Engineer: What is the target?

Analyst: The vacuolar protein sorting-associated protein 11 homolog from the coral Acropora digitifera, possibly just one domain. The site is mostly helical, mixing charged and hydrophobic side chains. All structures and binding outcomes here are computed, not measured.

Engineer: The target sequence is: MHHFKAGILYLYEKAKLYQQILHYHMEQNEYGHVIDTCKKYGNLDTSLWVQALSYFARRETDCRSQIMEVLSHIDRGNLMSPLLVLQNLAHNSTATLAVVKDYIIHRLQLEDELIASDERYIRQYREESEKMRKEIRELKTRCVDRATVRIEERQPIAGLASDR

Our starting nanobody, numbered sequentially, is: EVQLAESGGGLVEPGGSLRLSCAASGRTNNIKSMGWGRQAPGKQRELVATITRRGRTKYVDSVKGRFTISRDNAKNTVYLQMNSLKPEDTAVYYCNAKLRDLFEPPTESWGQGTQVTVSS

Modelled complex:
Amino acid sequence: MHHFKAGILYLYEKAKLYQQILHYHMEQNEYGHVIDTCKKYGNLDTSLWVQALSYFARRETDCRSQIMEVLSHIDRGNLMSPLLVLQNLAHNSTATLAVVKDYIIHRLQLEDELIASDERYIRQYREESEKMRKEIRELKTRCVDRATVRIEERQPIAGLASDR
Amino acid sequence: EVQLAESGGGLVEPGGSLRLSCAASGRTNNIKSMGWGRQAPGKQRELVATITRRGRTKYVDSVKGRFTISRDNAKNTVYLQMNSLKPEDTAVYYCNAKLRDLFEPPTESWGQGTQVTVSS
């Protein structure tokens, strides 16, 4: 298995299939190798950094440090518009919300806007957070069969959040 | 690593004009603002004009109305138009860039300088 892994990754590199190398490490949940792949080949294929951001933003585990590292490379290289960055980070977790706050402050400071303590900025951030939570609840509601089992429900689904 | 390249200095008579240029190269995406400082002999360097990414300018009082800072975002270049020059404007003029990378403290870069001499 390890011998086969090294062989196929070697062939991908020789064929310049950098996205296949990245995808392989993503499927194996090898977070460090995902980032290393971006560092090694990101100058040859900048889409790798963009894909890595999406990947870490969607992990169930806390990937705040990975998101921060990937995002700093995206920002330095101007690889994504700020809107697209925010869309990729809008997936829900406290880790992504913290990074979103820092990212918005950073963009405002670069554009000579008032710092994020402004009440409008705080209100907008809260509204975006609530919108994301609502979308997550709606998706969970859509994915869970809500057959009417009132007494035998093992876990009250949070606000009937899972179905559809 | 931002590199700043100044040009446009020289010798000019009082009342004359000069236009300085500063081209930024390298890692320029996170430049928050650019500007010009000057250092006369025996004096400390002073920042005389700044311009932000959105074009908001600031000037020290001694140059207001005489100096105009402007920028060309497509070329990462800032200009300092200096009119009504006085002997006290004689100094080495340095380009300045303030950078702010995500998750990093702010940093500052200075160019090598260009000499401006105002004398009859």
């Amino acid at each position: 298995m390890h011998h086969f892994k090294a062989g196929i990754l070697y062939l991908y590199e020789k064929a310049k299939l950098y996205q296949q190398i990245l995808h392989y490490h993503m499927e194996q949940n090898e977070y460090g190798h995902v980032i290393d792949t971006c560092k090694k080949y990101g100058n040859l294929d900048t889409s790798l950094w963009v894909q890595a951001l999406s990947y870490f933003a969607r992990r169930e585990t806390d990937c705040r440090s990975q998101i921060m590292e990937v995002l700093s490379h995206i920002d330095r290289g101007n690889l994504m518009s700020p809107l697209l960055v925010l869309q990729n980070l809008a997936h829900n977790s406290t880790a992504t919300l913290a990074v979103v706050k820092d990212y918005i402050i950073h963009r405002l400071q670069l554009e000579d806007e008032l710092i994020a303590s402004d009440e409008r900025y705080i209100r907008q951030y809260r509204e975006e957070s609530e919108k994301m939570r609502k979308e997550i609840r709606e998706l969970k509601t859509r994915c869970v069969d809500r057959a009417t089992v009132r007494i035998e429900e093992r876990q009250p689904i949070a606000g009937l959040a899972s179905d559809r | 690593e931002v590199q700043l390249a100044e040009s446009g200095g020289g010798l000019v008579e009082p009342g004359g004009s000069l236009r300085l240029s500063c081209a930024a190269s390298g890692r320029t995406n996170n430049i928050k603002s650019m500007g010009w400082g000057r250092q006369a002999p025996g004096k400390q360097r002073e920042l005389v004009a700044t311009i932000t990414r959105r074009g908001r300018t600031k000037y020290v009082d001694s140059v207001k109305g005489r100096f105009t800072i402007s920028r060309d975002n497509a070329k990462n270049t800032v200009y300092l138009q200096m009119n009504s020059l006085k002997p006290e404007d004689t100094a080495v003029y340095y380009c300045n860039a303030k950078l702010r990378d995500l998750f990093e403290p702010p940093t500052e870069s200075w160019g090598q300088g260009t000499q401006v001499t105002v004398s009859s």

The binder's CDR3 Arg100 hydrogen-bonds to and packs against target Gln109. Does R100L leave the target bound more firmly?

Analyst: Yes, more firmly, by prediction, so this candidate becomes the parent. Leucine keeps the packing without the hydrogen bond, suggesting that nonpolar contact suffices here.

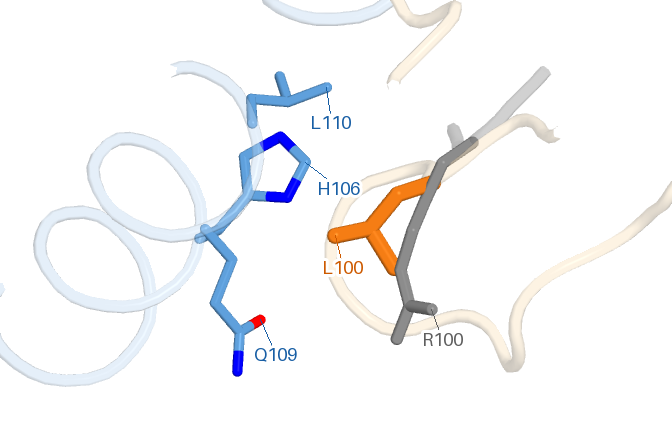
R100L beside target His106, Gln109 and Leu110, with the old side chain gray, the new orange and target residues blue. Here and below, any dashes link polar atoms that lie close in one sampled model; a bond that most other predictions lack is treated as absent in the text.

Engineer: Next door, binder Asp101 rests against target Arg76. Does D101Y improve binding over the parent?

Analyst: Yes, predicted binding improves, and the substitution carries forward. Tyrosine also lies against Arg76, and aromatic rings suit arginine's flat, charged end. But the pose shifts and hydrogen bonds rearrange elsewhere, so the ring may not be the whole explanation.

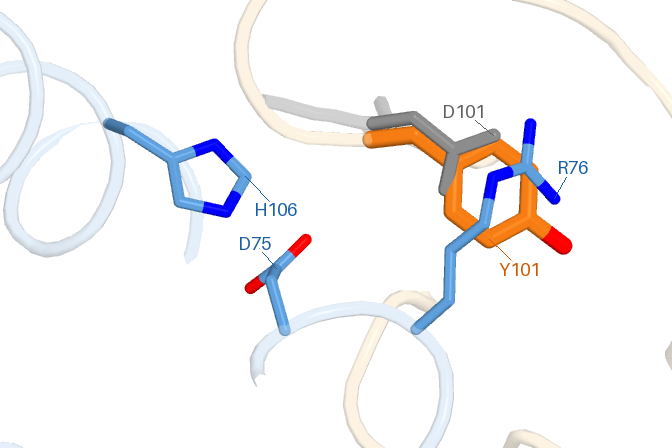
D101Y with target Asp75, Arg76 and His106.

Engineer: Binder Arg27, in CDR1, touches target Arg76 and hydrogen-bonds to its backbone; Ser33 and Leu99 make no steady contact. Would R27P, S33T and L99I together bind less well?

Analyst: No, they are predicted to bind better, and all three join the parent. Proline still touches Arg76, while the other two remain without steady contact. Removing a positive charge beside arginine may help, but no single substitution can take the credit.

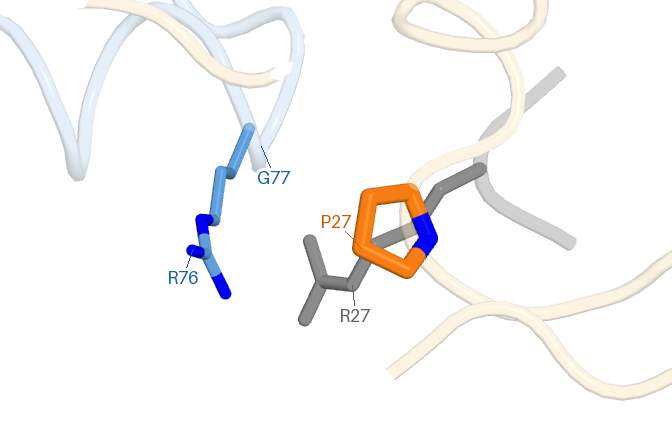
R27P with target Arg76 and Gly77.

Engineer: The binder's Leu102 nestles against target Leu71, Asp75, Tyr103 and His106. Does L102Q tighten or loosen the complex?

Analyst: It loosens the modelled complex. Glutamine adds hydrogen bonds with target Asp75 and the backbone of Asp102, but loses Leu71. Polar bonds apparently cannot replace that hydrophobic contact.

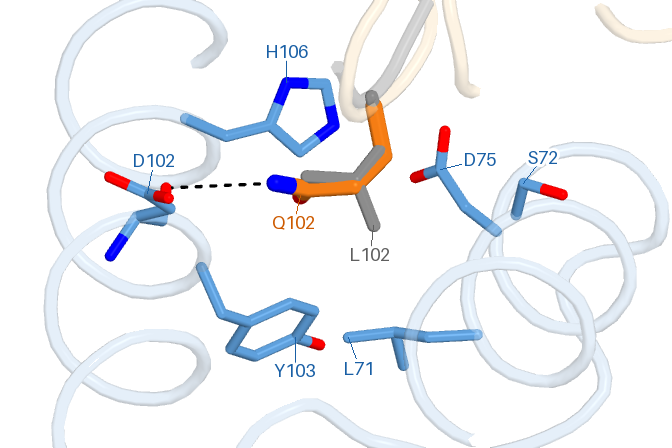
L102Q among target Leu71, Ser72, Asp75, Asp102, Tyr103 and His106.

Engineer: In CDR2, Arg54 only grazes target Glu111 and Glu113. Does R54H give a firmer hold?

Analyst: No, the predicted hold is about as firm, so the parent stays. Histidine is equally peripheral, and binder Arg56 picks up a salt bridge with Glu113, perhaps compensating.

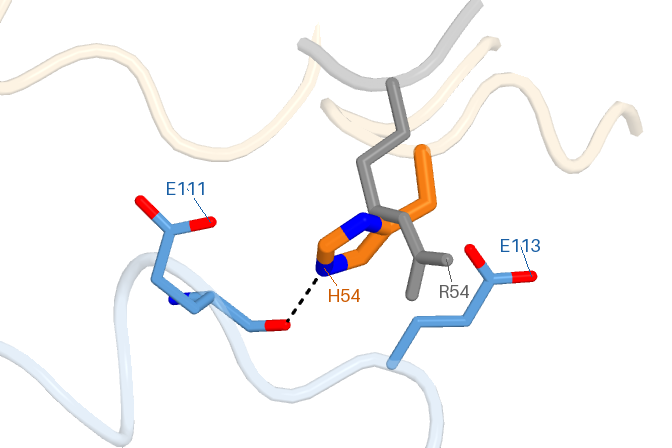
R54H near target Glu111 and Glu113.

Engineer: CDR1's Asn29 leans on target Asn78. Does binding improve with N29D?

Analyst: No, computed binding is on a par. Aspartate keeps that contact and adds a salt bridge to target Arg107, whose benefit may be offset by the cost of shedding water.

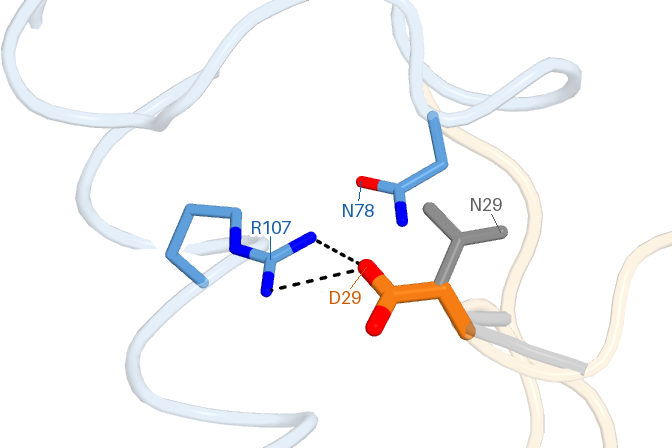
N29D with target Asn78 and Arg107, the old binder laid onto the new pose.

Engineer: Binder Ile31 brushes target Leu110, Leu100 now packs against Gln109 and Leu110, and Tyr101 against Arg76. Would I31T, L100D and Y101K together weaken binding?

Analyst: Yes, the prediction is far weaker. Threonine still brushes Leu110, but aspartate gives up the packing, making only a backbone hydrogen bond to target His106, which lysine scarcely reaches. Binder Glu104 also loses its salt bridge to Arg76. The two new charges are plausible culprits, though their effects cannot be separated.

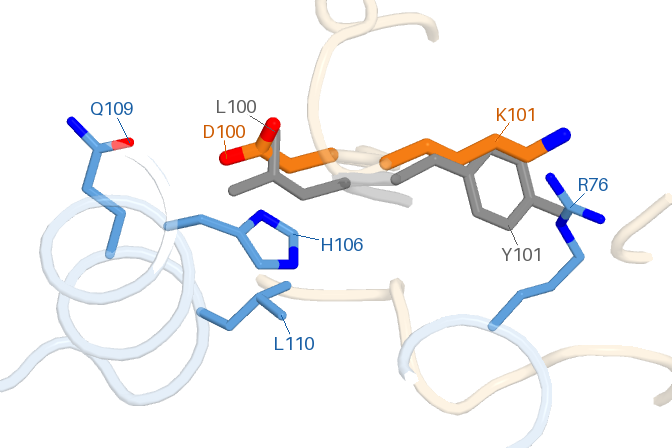
L100D and Y101K with target Arg76, His106, Gln109 and Leu110.

Engineer: CDR3's Phe103 sits against target Met68 and Asp102. Does F103Y tighten or loosen the complex?

Analyst: Neither; the modelled strength is about the same. The ring keeps both contacts and gains a hydrogen bond to Asp102, while binder Leu102 slips off target Asp75. The hydroxyl seems merely tolerated.

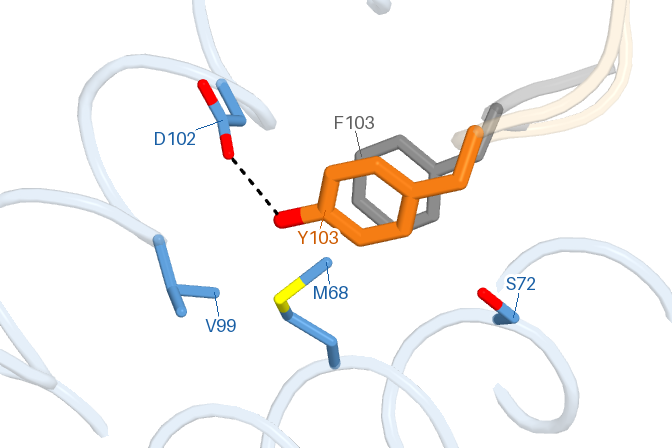
F103Y with target Met68, Ser72, Val99 and Asp102.

Engineer: Binder Asn30 hydrogen-bonds to target Asp75. Is the target held more firmly with N30K?

Analyst: No, less firmly in the model. Lysine forms a salt bridge with Asp75 and a hydrogen bond to target His106, but brings its charge near Arg107. Binder Pro27 and Asn29 also lose their contacts. Repulsion and a disturbed CDR1 may outweigh the new bonds.

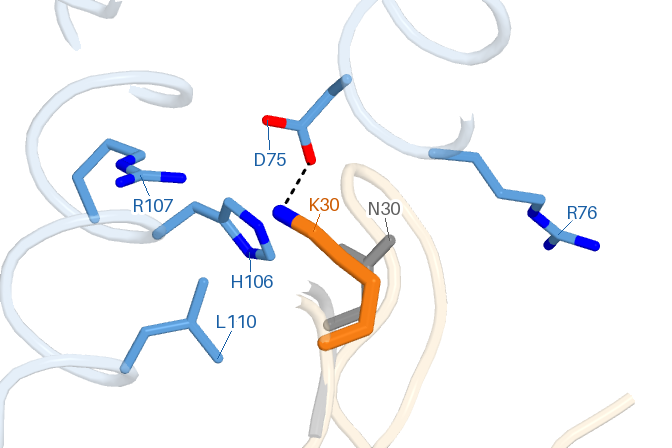
N30K among target Asp75, Arg76, His106, Arg107 and Leu110.

Engineer: Does replacing that same hydrogen-bonding asparagine with valine, N30V, improve binding?

Analyst: No, predicted binding matches the parent's. Valine only skims target Asp75, Arg76 and Leu110. The hydrogen bond therefore looks dispensable, and lysine's trouble probably lies in its charge or length.

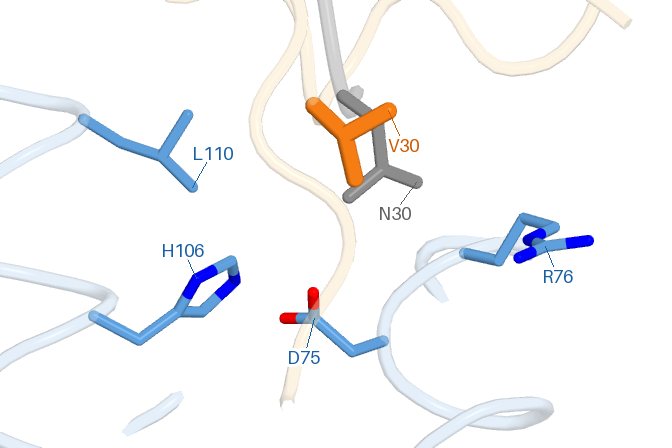
N30V with target Asp75, Arg76, His106 and Leu110.

Engineer: Back to binder Leu102, in its pocket by target Leu71 and Tyr103. Would L102W bind less well?

Analyst: Yes, far less well, by prediction. Tryptophan reaches further, to target Met68, Val99 and Asp102, hydrogen-bonding to the last one's backbone, but leaves Asp75. The wider contact doesn't explain the loss; the ring may be too bulky to sit comfortably.

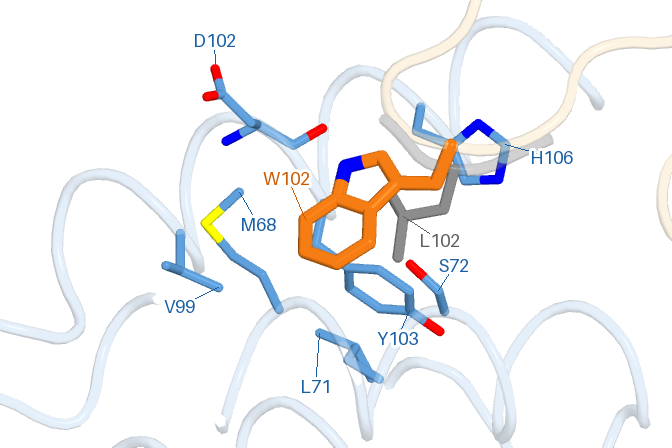
L102W among target Met68, Leu71, Ser72, Val99, Asp102, Tyr103 and His106.

Engineer: And binder Phe103, against target Met68 and Asp102: does F103V tighten or loosen things?

Analyst: It greatly loosens the modelled complex. No reliable pose emerges, so the new contacts are unknown. Valine may simply be too short to replace the ring.

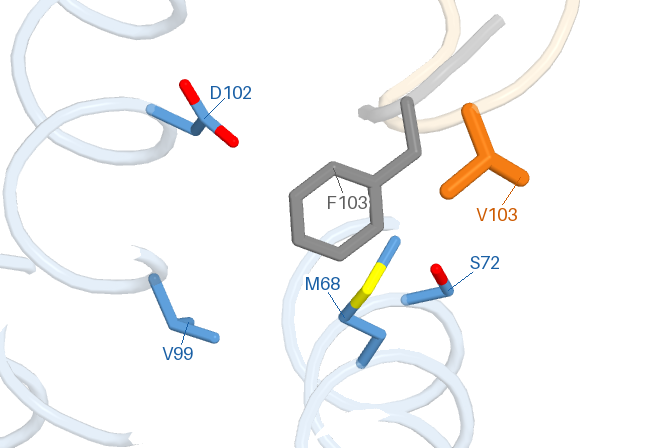
F103V laid onto the parent's pose, with target Met68, Ser72, Val99 and Asp102.

Engineer: Binder Asn30 bonds to target Asp75, Leu100 touches Gln109 and Leu110, and Glu104 pairs with Arg76. Do N30V, L100Q and E104Y together bind more firmly?

Analyst: No, they are expected to bind less firmly. All three new side chains make only glancing contact, and binder Phe103 leaves target Asp102. Since N30V alone is neutral, the lost packing at 100 or salt bridge at 104 is the likelier cause.

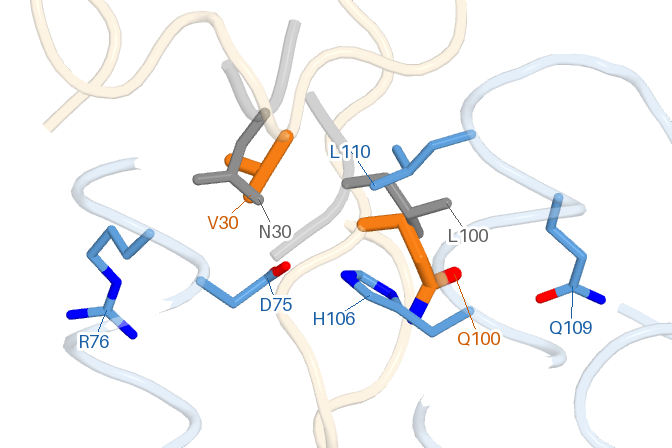
N30V and L100Q with target Asp75, Arg76, His106, Gln109 and Leu110.

Engineer: Does F103L, replacing the ring that touches target Met68 and Asp102, improve binding?

Analyst: No, predicted binding declines. Leucine retains only Met68, and neighbouring binder Leu102 trades target Asp75 and Tyr103 for Met68 and Ser72. An aromatic ring seems both to fill this spot and to position its neighbour.

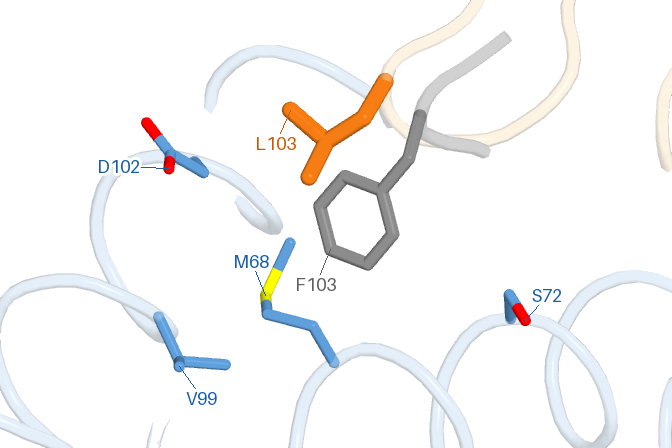
F103L with target Met68, Ser72, Val99 and Asp102.

Engineer: Would N29T, where the binder's asparagine meets target Asn78, bind less well?

Analyst: No, about as well in the model. Threonine keeps the same contact. With aspartate also neutral, this position appears to accept various small polar residues.

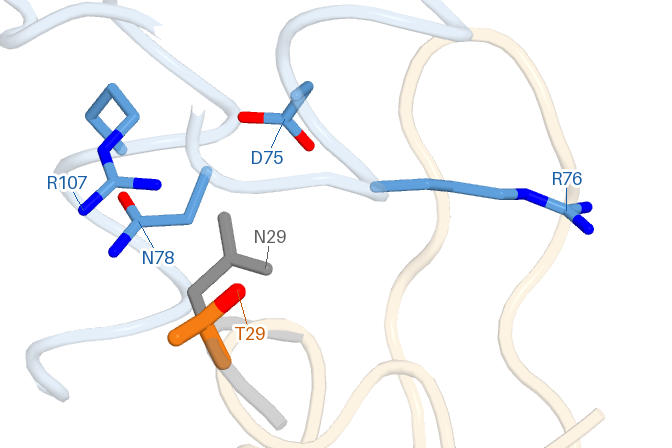
N29T with target Asp75, Arg76, Asn78 and Arg107.

Engineer: Binder Leu102 still contacts target Leu71, Asp75, Tyr103 and His106. Does L102Y tighten or loosen the complex?

Analyst: It loosens the computed complex sharply. Tyrosine keeps those contacts, adds target Met68, Ser72 and Asp102, and makes new hydrogen bonds, yet binder Phe103 loses its contact with Asp102. As with tryptophan, crowding is a plausible reason.

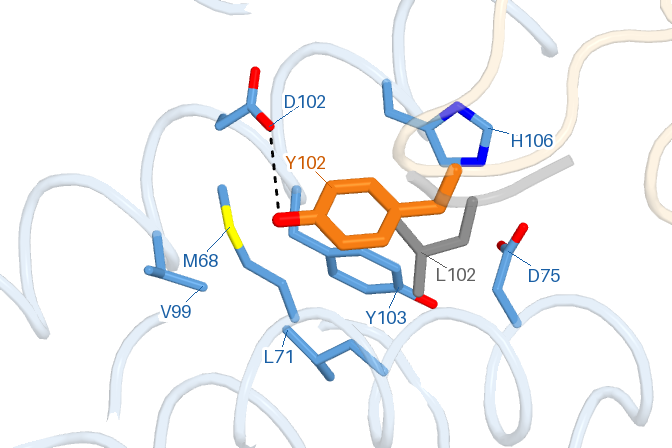
L102Y with target Met68, Leu71, Asp75, Val99, Asp102, Tyr103 and His106, the old binder laid onto the new pose.

Engineer: Binder Tyr101 lies against target Arg76. Does Y101R hold the target more firmly?

Analyst: No, less firmly, by prediction. The ring's packing disappears and two positive charges end up close together, probably repelling each other.

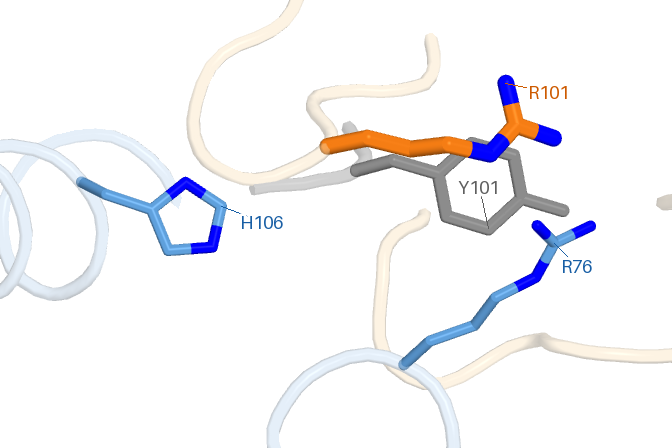
Y101R with target Arg76 and His106.

Engineer: Which candidate comes out best overall?

Analyst: The one carrying R27P, S33T, L99I, R100L and D101Y. Its predicted binding is far better than the starting design's, though the modelled interface is only moderately confident.

Its sequence is: EVQLAESGGGLVEPGGSLRLSCAASGPTNNIKTMGWGRQAPGKQRELVATITRRGRTKYVDSVKGRFTISRDNAKNTVYLQMNSLKPEDTAVYYCNAKILYLFEPPTESWGQGTQVTVSS

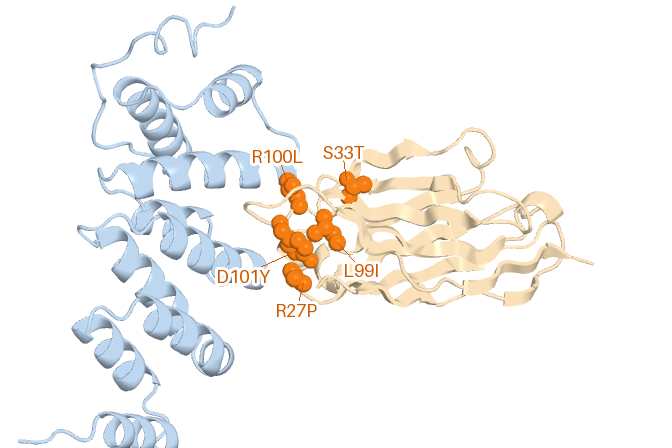
The final complex, with the target pale blue, the binder pale orange and side chains differing from the start as orange spheres.

Engineer: So what does this target want from a binder?

Analyst: The predictions favor an interface carried by CDR3. Binder position 102 suits leucine, hydrophobic and modest in size, against target Leu71 and Tyr103. Position 103 wants phenylalanine or tyrosine over target Met68 and Asp102. Leucine at 100 suits Gln109 and Leu110, and tyrosine at 101 suits Arg76. The best design also pairs binder Glu104 with target Arg76 and binder Arg53 with target Glu111, though neither is tested alone. Binder positions 29, 30 and 54 tolerate some change.

The predictions argue against glutamine or large rings at 102, smaller aliphatic side chains at 103, and positive charge at 30 or 101, near the target's arginines. Extra hydrogen bonds and salt bridges are no substitute here for side chains that fit.